# Side-chain choices in a minibinder for a Vibrio helix-turn-helix protein

Our target was a DNA-binding helix-turn-helix (HTH) domain-containing protein from the Vibrio harveyi group. Its site was a mostly helical surface, rich in hydrophobic side chains and dotted with charged ones.

Target sequence: MNKVINPLQFKQQVMELLYQPAPSSPDLTQLLPELKRAIVEEVLIHTYGNQTRAAAILGMNRETLRRLYLQKKSRSGSQPRS

Starting minibinder, 68 residues: SEKLRLLAIIFKGLDEFERLVKGKGYEKVSYELIVSKFIEFISAVLIYPLSEEEARRHFEKMVEEVLN

Structure prediction before any mutation:
Amino acid sequence: MNKVINPLQFKQQVMELLYQPAPSSPDLTQLLPELKRAIVEEVLIHTYGNQTRAAAILGMNRETLRRLYLQKKSRSGSQPRS
Amino acid sequence: SEKLRLLAIIFKGLDEFERLVKGKGYEKVSYELIVSKFIEFISAVLIYPLSEEEARRHFEKMVEEVLN
């Protein structure tokens, strides 16, 4: 029940993403998009899934937010414009 | 709602950072340094009340350290 973002909890989630994915072969091309998607997910949680409000908070249009949110796999060939 | 605005600042900073790293070349940047500096930045932004402009300037300073 987290309507308010807990800074320490968010920091820990980010650290888990940064330290877990690539202990042997870190890859920033996968890490940075995943961090951006994690932030989008946190904002969506706090807007109760309202993509239009989340996009407004993040300063983008809803289509851009949708592309970022759906971009959860590593860059696998297609080249979306972020 | 203040924390949502801080997350937006972090997102825009991360988006800008990704562009700069992509321009320089991903393998030319230290992963461990990025993790350390970016976590410090996120913690600072989330703990201290910074304006959007102050947060952006702070992020740009840290990015310069990572890229140089």
């Amino acid at each position: 029940m987290n309507k308010v973002i807990n800074p320490l909890q968010f920091k820990q989630q980010v650290m888990e993403l940064l330290y877990q994915p690539a202990p042997s072969s870190p890859d920033l091309t996968q890490l940075l998009p995943e961090l951006k998607r994690a932030i989008v997910e946190e904002v969506l949680i706090h807007t109760y899934g309202n993509q239009t409000r989340a996009a407004a908070i993040l300063g983008m249009n809803r289509e851009t937010l949708r592309r970022l949110y759906l971009q959860k796999k590593s860059r696998s060939g297609s080249q979306p414009r972020s | 709602s203040e924390k949502l605005r801080l997350l937006a600042i972090i997102f825009k900073g991360l988006d800008e950072f990704e562009r700069l790293v992509k321009g320089k070349g991903y393998e030319k940047v230290s992963y461990e340094l990025i993790v350390s500096k970016f976590i410090e930045f996120i913690s600072a932004v989330l703990i201290y009340p910074l304006s959007e402009e102050e947060a952006r300037r702070h992020f740009e300073k840290m990015v310069e350290e990572v890229l140089n």

Every structure and outcome here was predicted by a model, and none was checked at the bench. Each trial mutated the best binder so far, which we call the parent sequence.

## 1. L14->Y and Y26->F

In the binder's first helix, L14 touched target L35, while Y26 in the following loop lay against target L28 and T29. The pair came out behind in the prediction, with no reliable placement on the target. Tyrosine may have crowded position 14, though either mutation could have been responsible.

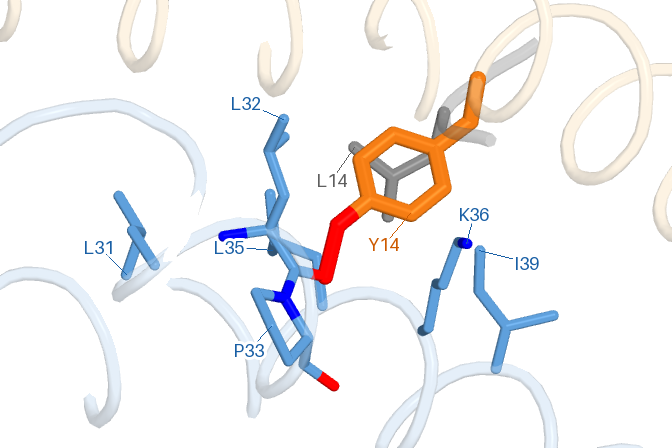
L14->Y, with the old side chain gray, the new one orange, and target residues including L32, L35 and K36 blue. Only one of the repeated predictions is pictured each time, with dashes for its possible hydrogen bonds; the text goes by what most predictions agree on, which may be fewer bonds.

## 2. F11->T

F11, in the binder's first helix, nestled among target K36, I39, V40, L58, M60 and L68. With threonine, the modelled interaction got weaker. The binding arrangement became uncertain, probably because a small polar side chain could not fill this largely hydrophobic pocket.

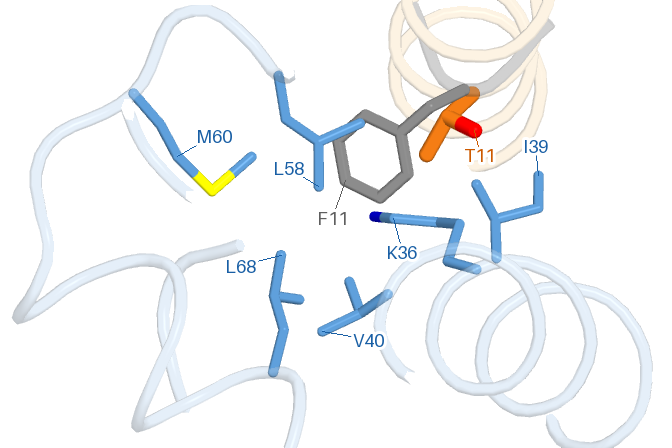
F11->T, overlaid on the parent's pose, among target I39, V40, L58 and M60.

## 3. F38->N

F38, in the binder's second helix, had no consistent partner on the target. Asparagine was superior by the score and was carried forward. It only grazed target L32, while binder Y31 lost its hydrogen bond to the target L18 backbone and binder V35 lost touch with target Y19. These contacts did not explain the gain.

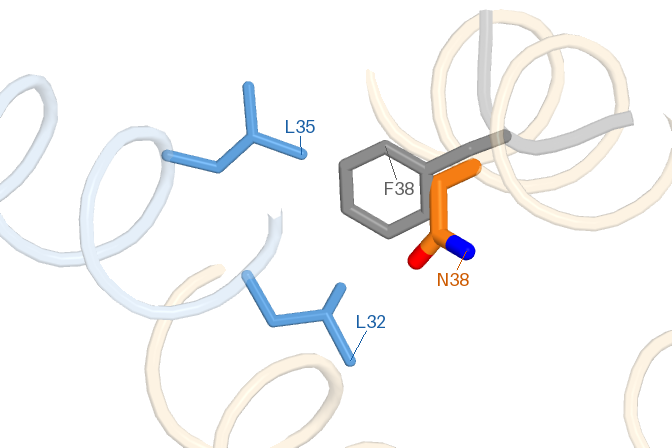
F38->N near target L32 and L35.

## 4. V35->A

The binder's V35 rested on target L18 from the second helix. Trimming it was predicted to be harmful. Alanine still reached that leucine, but presumably buried less of its hydrophobic surface.

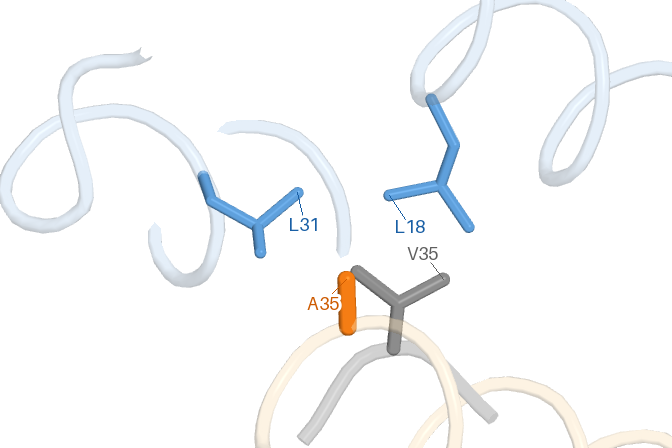
V35->A beside target L18 and L31.

## 5. K3->Y

Early in the first helix, binder K3 touched target I5 and H46, hydrogen-bonding to the histidine. Tyrosine made the modelled interaction stronger and entered the parent sequence. It kept both neighbours but hydrogen-bonded to target E42 instead, and binder A8 gained contact with target L58. A ring with a polar tip plausibly suited this mixed surface.

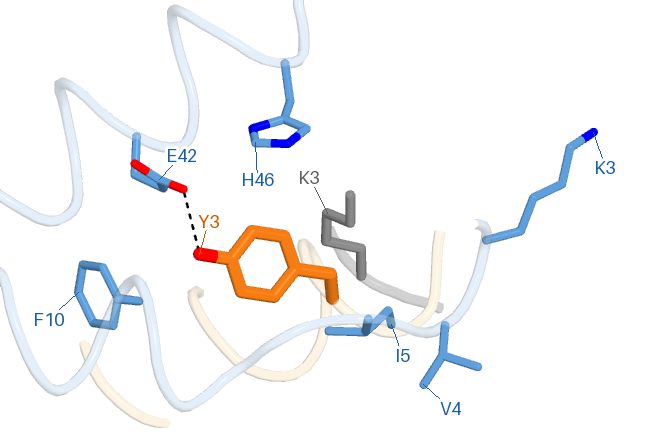
K3->Y with target I5, E42 and H46.

## 6. L14->V and I39->M

Binder L14 met target L35, and binder I39, in the second helix, met target M15, L18 and Y19. Together the mutations came out ahead in the prediction, and both were kept.

The new valine added target K36 and I39, and the methionine added target K11 and V14, although binder A8 lost target L58. Broader packing probably helped, but neither mutation could be credited alone.

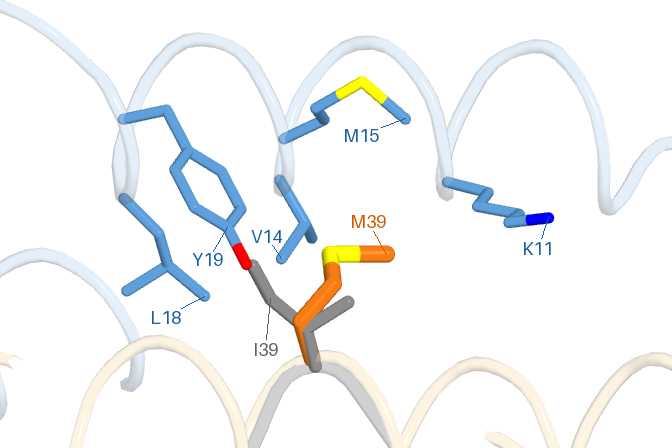
I39->M against target K11, V14, M15, L18 and Y19.

## 7. S36->L

S36, in the binder's second helix, just brushed target Y19. Leucine was far inferior by the score, and no dependable complex emerged. There may have been too little room for it, though so light a contact left the cause unclear.

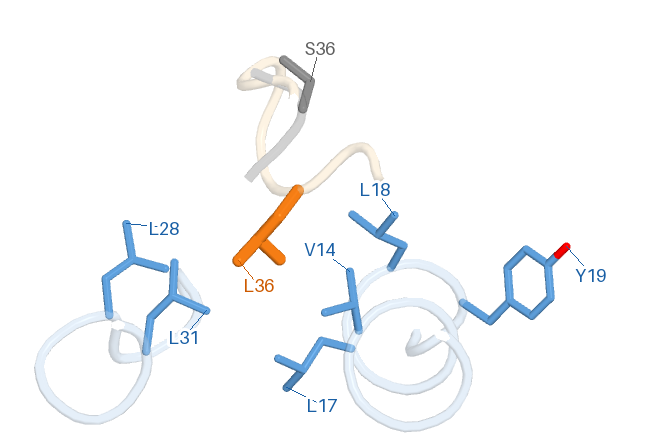
S36->L near target L18 and Y19.

## 8. F11->M

Binder F11 occupied the pocket around target I39, V40, L58 and L68. Methionine was predicted to be harmless, but with no clear gain it was not adopted. It retained target K36, I39, L58 and M60 while losing V40 and L68, and binder V14 slipped off target I39. A sizeable hydrophobic side chain apparently sufficed without a ring.

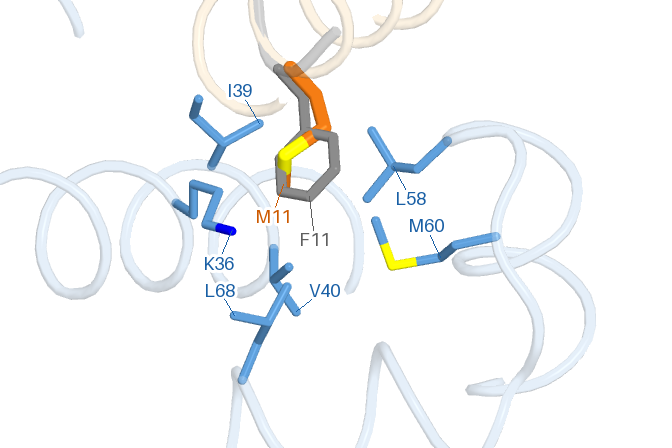
F11->M among target I39, V40, L58, M60 and L68.

## 9. L7->Y

From the first helix, binder L7 pressed against target F10, E42 and V43. The modelled interaction got much weaker with tyrosine, and the binder could not be placed with confidence. A longer, rigid side chain ending in a hydroxyl probably fitted this space poorly.

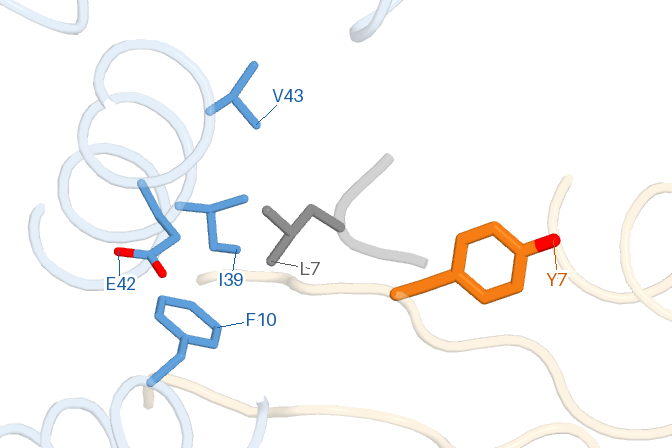
L7->Y, overlaid on the parent's pose, with target F10, I39, E42 and V43.

## 10. Y3->V and V35->W

Binder Y3 touched target I5 and H46 and hydrogen-bonded to target E42, while binder V35 lay on target L18 and Y19. This variant fell far behind in the prediction, leaving no trustworthy contacts to inspect. Valine could not supply that hydrogen bond, and tryptophan may have been too bulky, but the two effects were not separated.

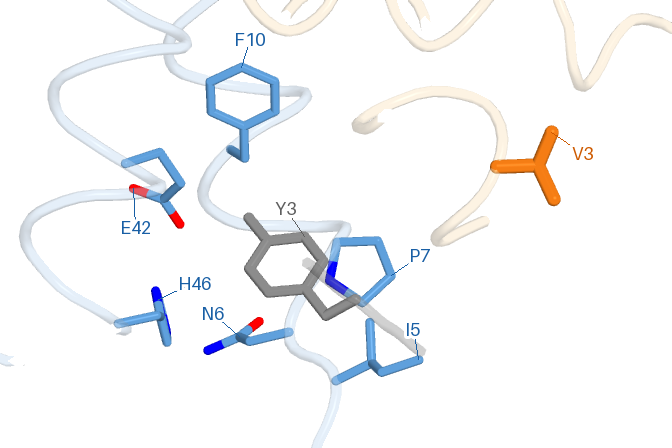
Y3->V, overlaid on the parent's pose, with target I5, E42 and H46.

## 11. Y26->A and I34->A

The binder's loop residue Y26 covered target L28 and T29, and its second-helix I34 also met target L28. The double mutation was predicted to be helpful and joined the parent sequence.

A26 only skimmed target T29, while A34 still touched target L28. Binder V29 now reached that leucine too, and binder Y31 reached target D27. Removing bulk may have let the loop settle closer, though each alanine's share was unknown.

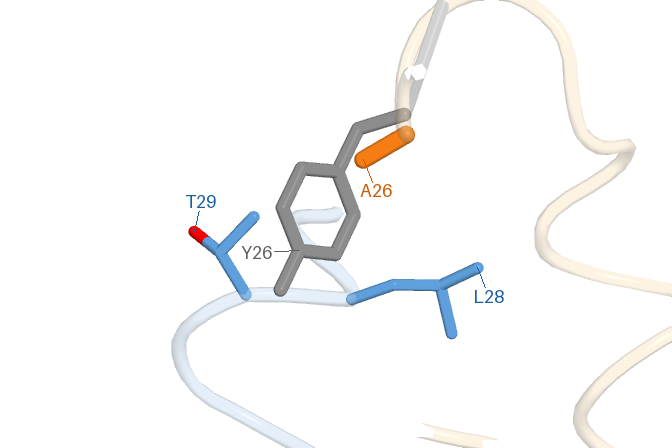
Y26->A beside target L28 and T29.

## 12. D15->V and I42->V

Binder D15, in the first helix, formed a salt bridge with target K36, and binder I42, in the second, touched target L35. The pair came out about level in the prediction, so the parent sequence stood.

V15 still touched target K36 without the charge pairing, and V42 shifted to target V14. Binder E18 traded packing against target P33 for K36, perhaps compensating, while binder V14 lost target I39.

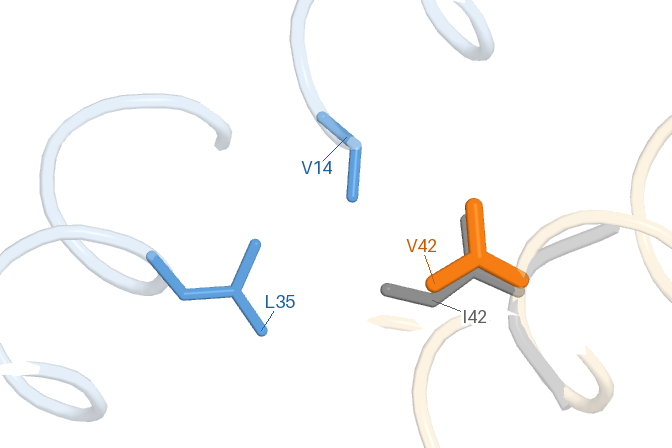
I42->V with target V14 and L35.

## 13. V14->M and E18->I

In the first helix, binder V14 contacted target L35, K36 and I39, while binder E18 touched target L32 and P33 and formed a salt bridge with K36. The result was far inferior by the score, with no convincing bound arrangement. Crowding at position 14, the loss of glutamate's charge, or both could have accounted for it.

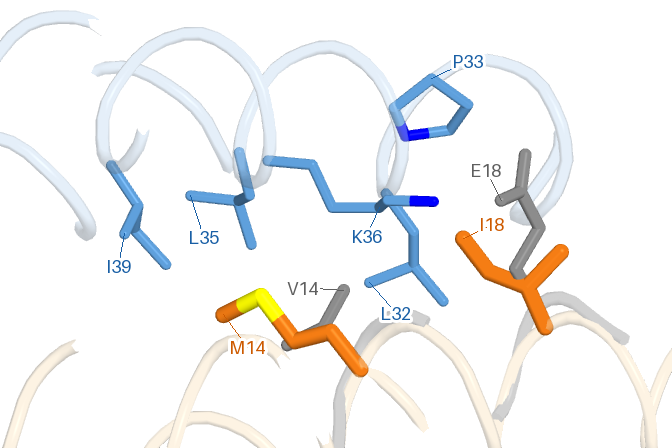
V14->M and E18->I with target L32, P33, L35, K36 and I39.

## 14. M39->V

Binder M39 stretched across target K11, V14, M15, L18 and Y19. Valine weakened the modelled interaction. It reached only target M15, L18 and Y19, and binder V14 lost target I39. Shorter reach was one possible cause; another was branching next to the backbone, which helices tend to disfavour.

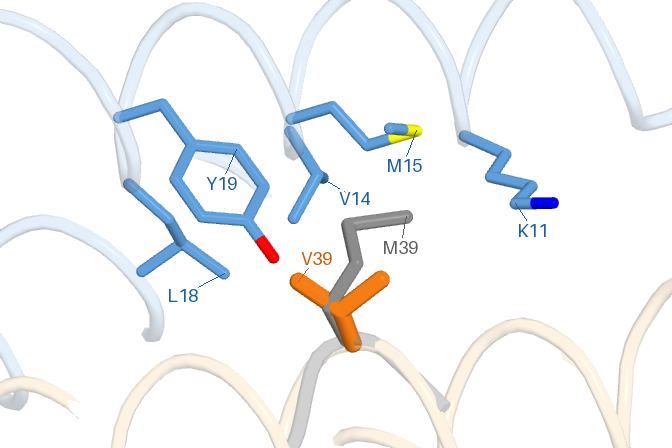
M39->V against target K11, V14, M15, L18 and Y19.

## 15. F17->H and Y31->H

Binder F17, in the first helix, leaned on target L32, and binder Y31, in the second, lay along target P26, D27, L28 and L31. The histidines were predicted to be very harmful, and the binder's position was left unresolved. Smaller, more polar rings probably suited these leucines poorly, though either mutation might have dominated.

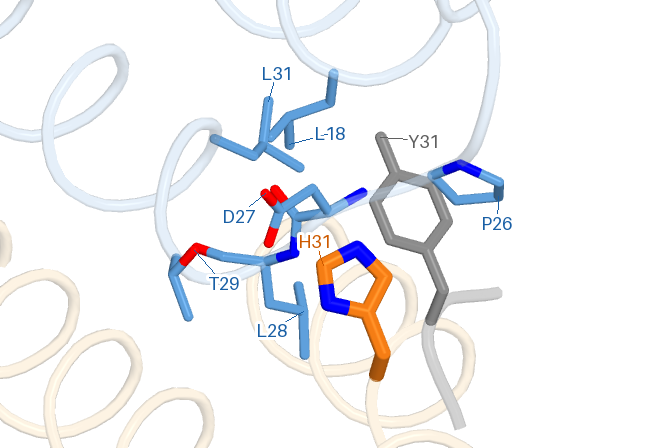
Y31->H, overlaid on the parent's pose, with target P26, D27, L28 and L31.

## 16. K28->N and M39->A

The binder's loop residue K28 made no lasting target contact, whereas its M39 spanned the target helix from K11 to Y19. The modelled interaction hardly changed, and neither mutation was kept.

N28 found no partner either, A39 touched only target M15, and binder I42 gained target V14. Unless N28 masked a loss, long reach at position 39 was dispensable, making branching the likelier explanation for valine's result.

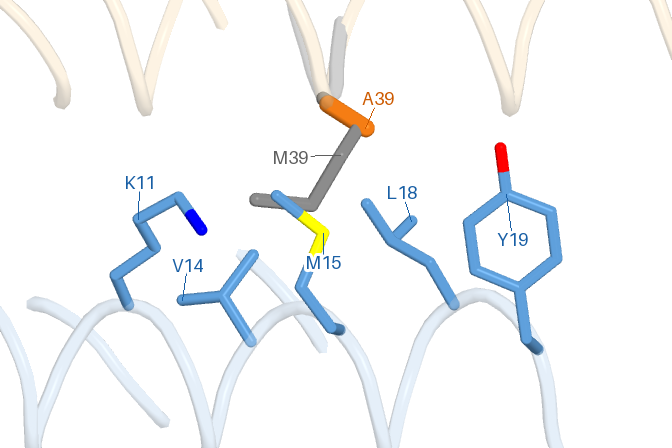
M39->A against target V14, M15, L18 and Y19.

## 17. F11->W

Binder F11 sat among target K36, I39, V40, L58, M60 and L68. Tryptophan was roughly equal by the score, so phenylalanine stayed. The larger ring met the same residues; elsewhere, binder L4 gained target T47, while binder E18 and L46 lost target P33 and P7, respectively. The pocket seemed to accept several large hydrophobic shapes.

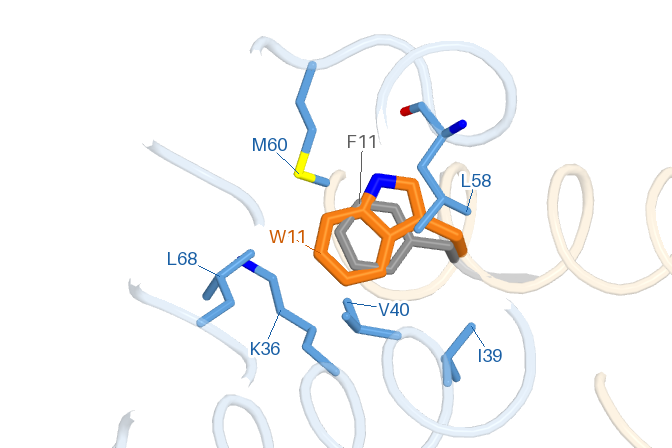
F11->W among target K36, I39, V40, L58, M60 and L68.

## What the predictions favoured

The best design came from trial 11 and finished far ahead of the start in the prediction, with a confidently modelled interface. It carried K3->Y, L14->V, Y26->A, I34->A, F38->N and I39->M.

Final sequence: SEYLRLLAIIFKGVDEFERLVKGKGAEKVSYELAVSKNMEFISAVLIYPLSEEEARRHFEKMVEEVLN

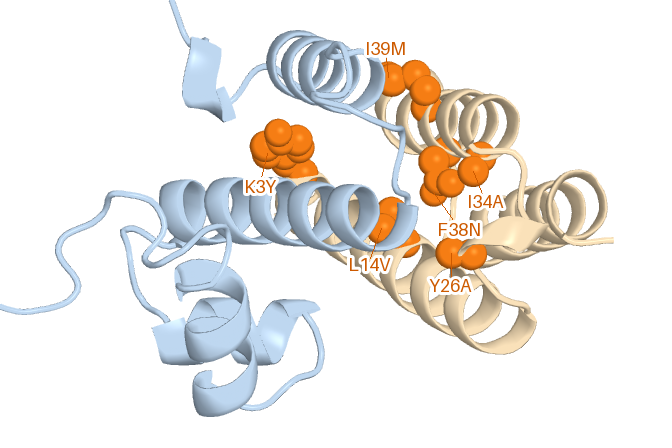
The whole final complex, with the target pale blue, the binder pale orange, and side chains that differ from the start as orange spheres.

On the binder's first helix, the predictions favoured tyrosine at position 3 beside target E42, leucine over tyrosine at 7, and a large hydrophobic residue (F, M or W, but not T) at 11. On the second, they preferred valine to alanine at 35, serine to leucine at 36, asparagine to phenylalanine at 38, and an unbranched side chain at 39.

Paired mutations gave more tentative support to a compact valine at binder position 14, alanines at 26 and 34, phenylalanine at 17 and tyrosine at 31 against the target's leucines, and glutamate at 18 facing target K36. Overall, the predictions favoured covering the target's hydrophobic patches while avoiding extra bulk at binder positions 7 and 36, and possibly at 14 and 35.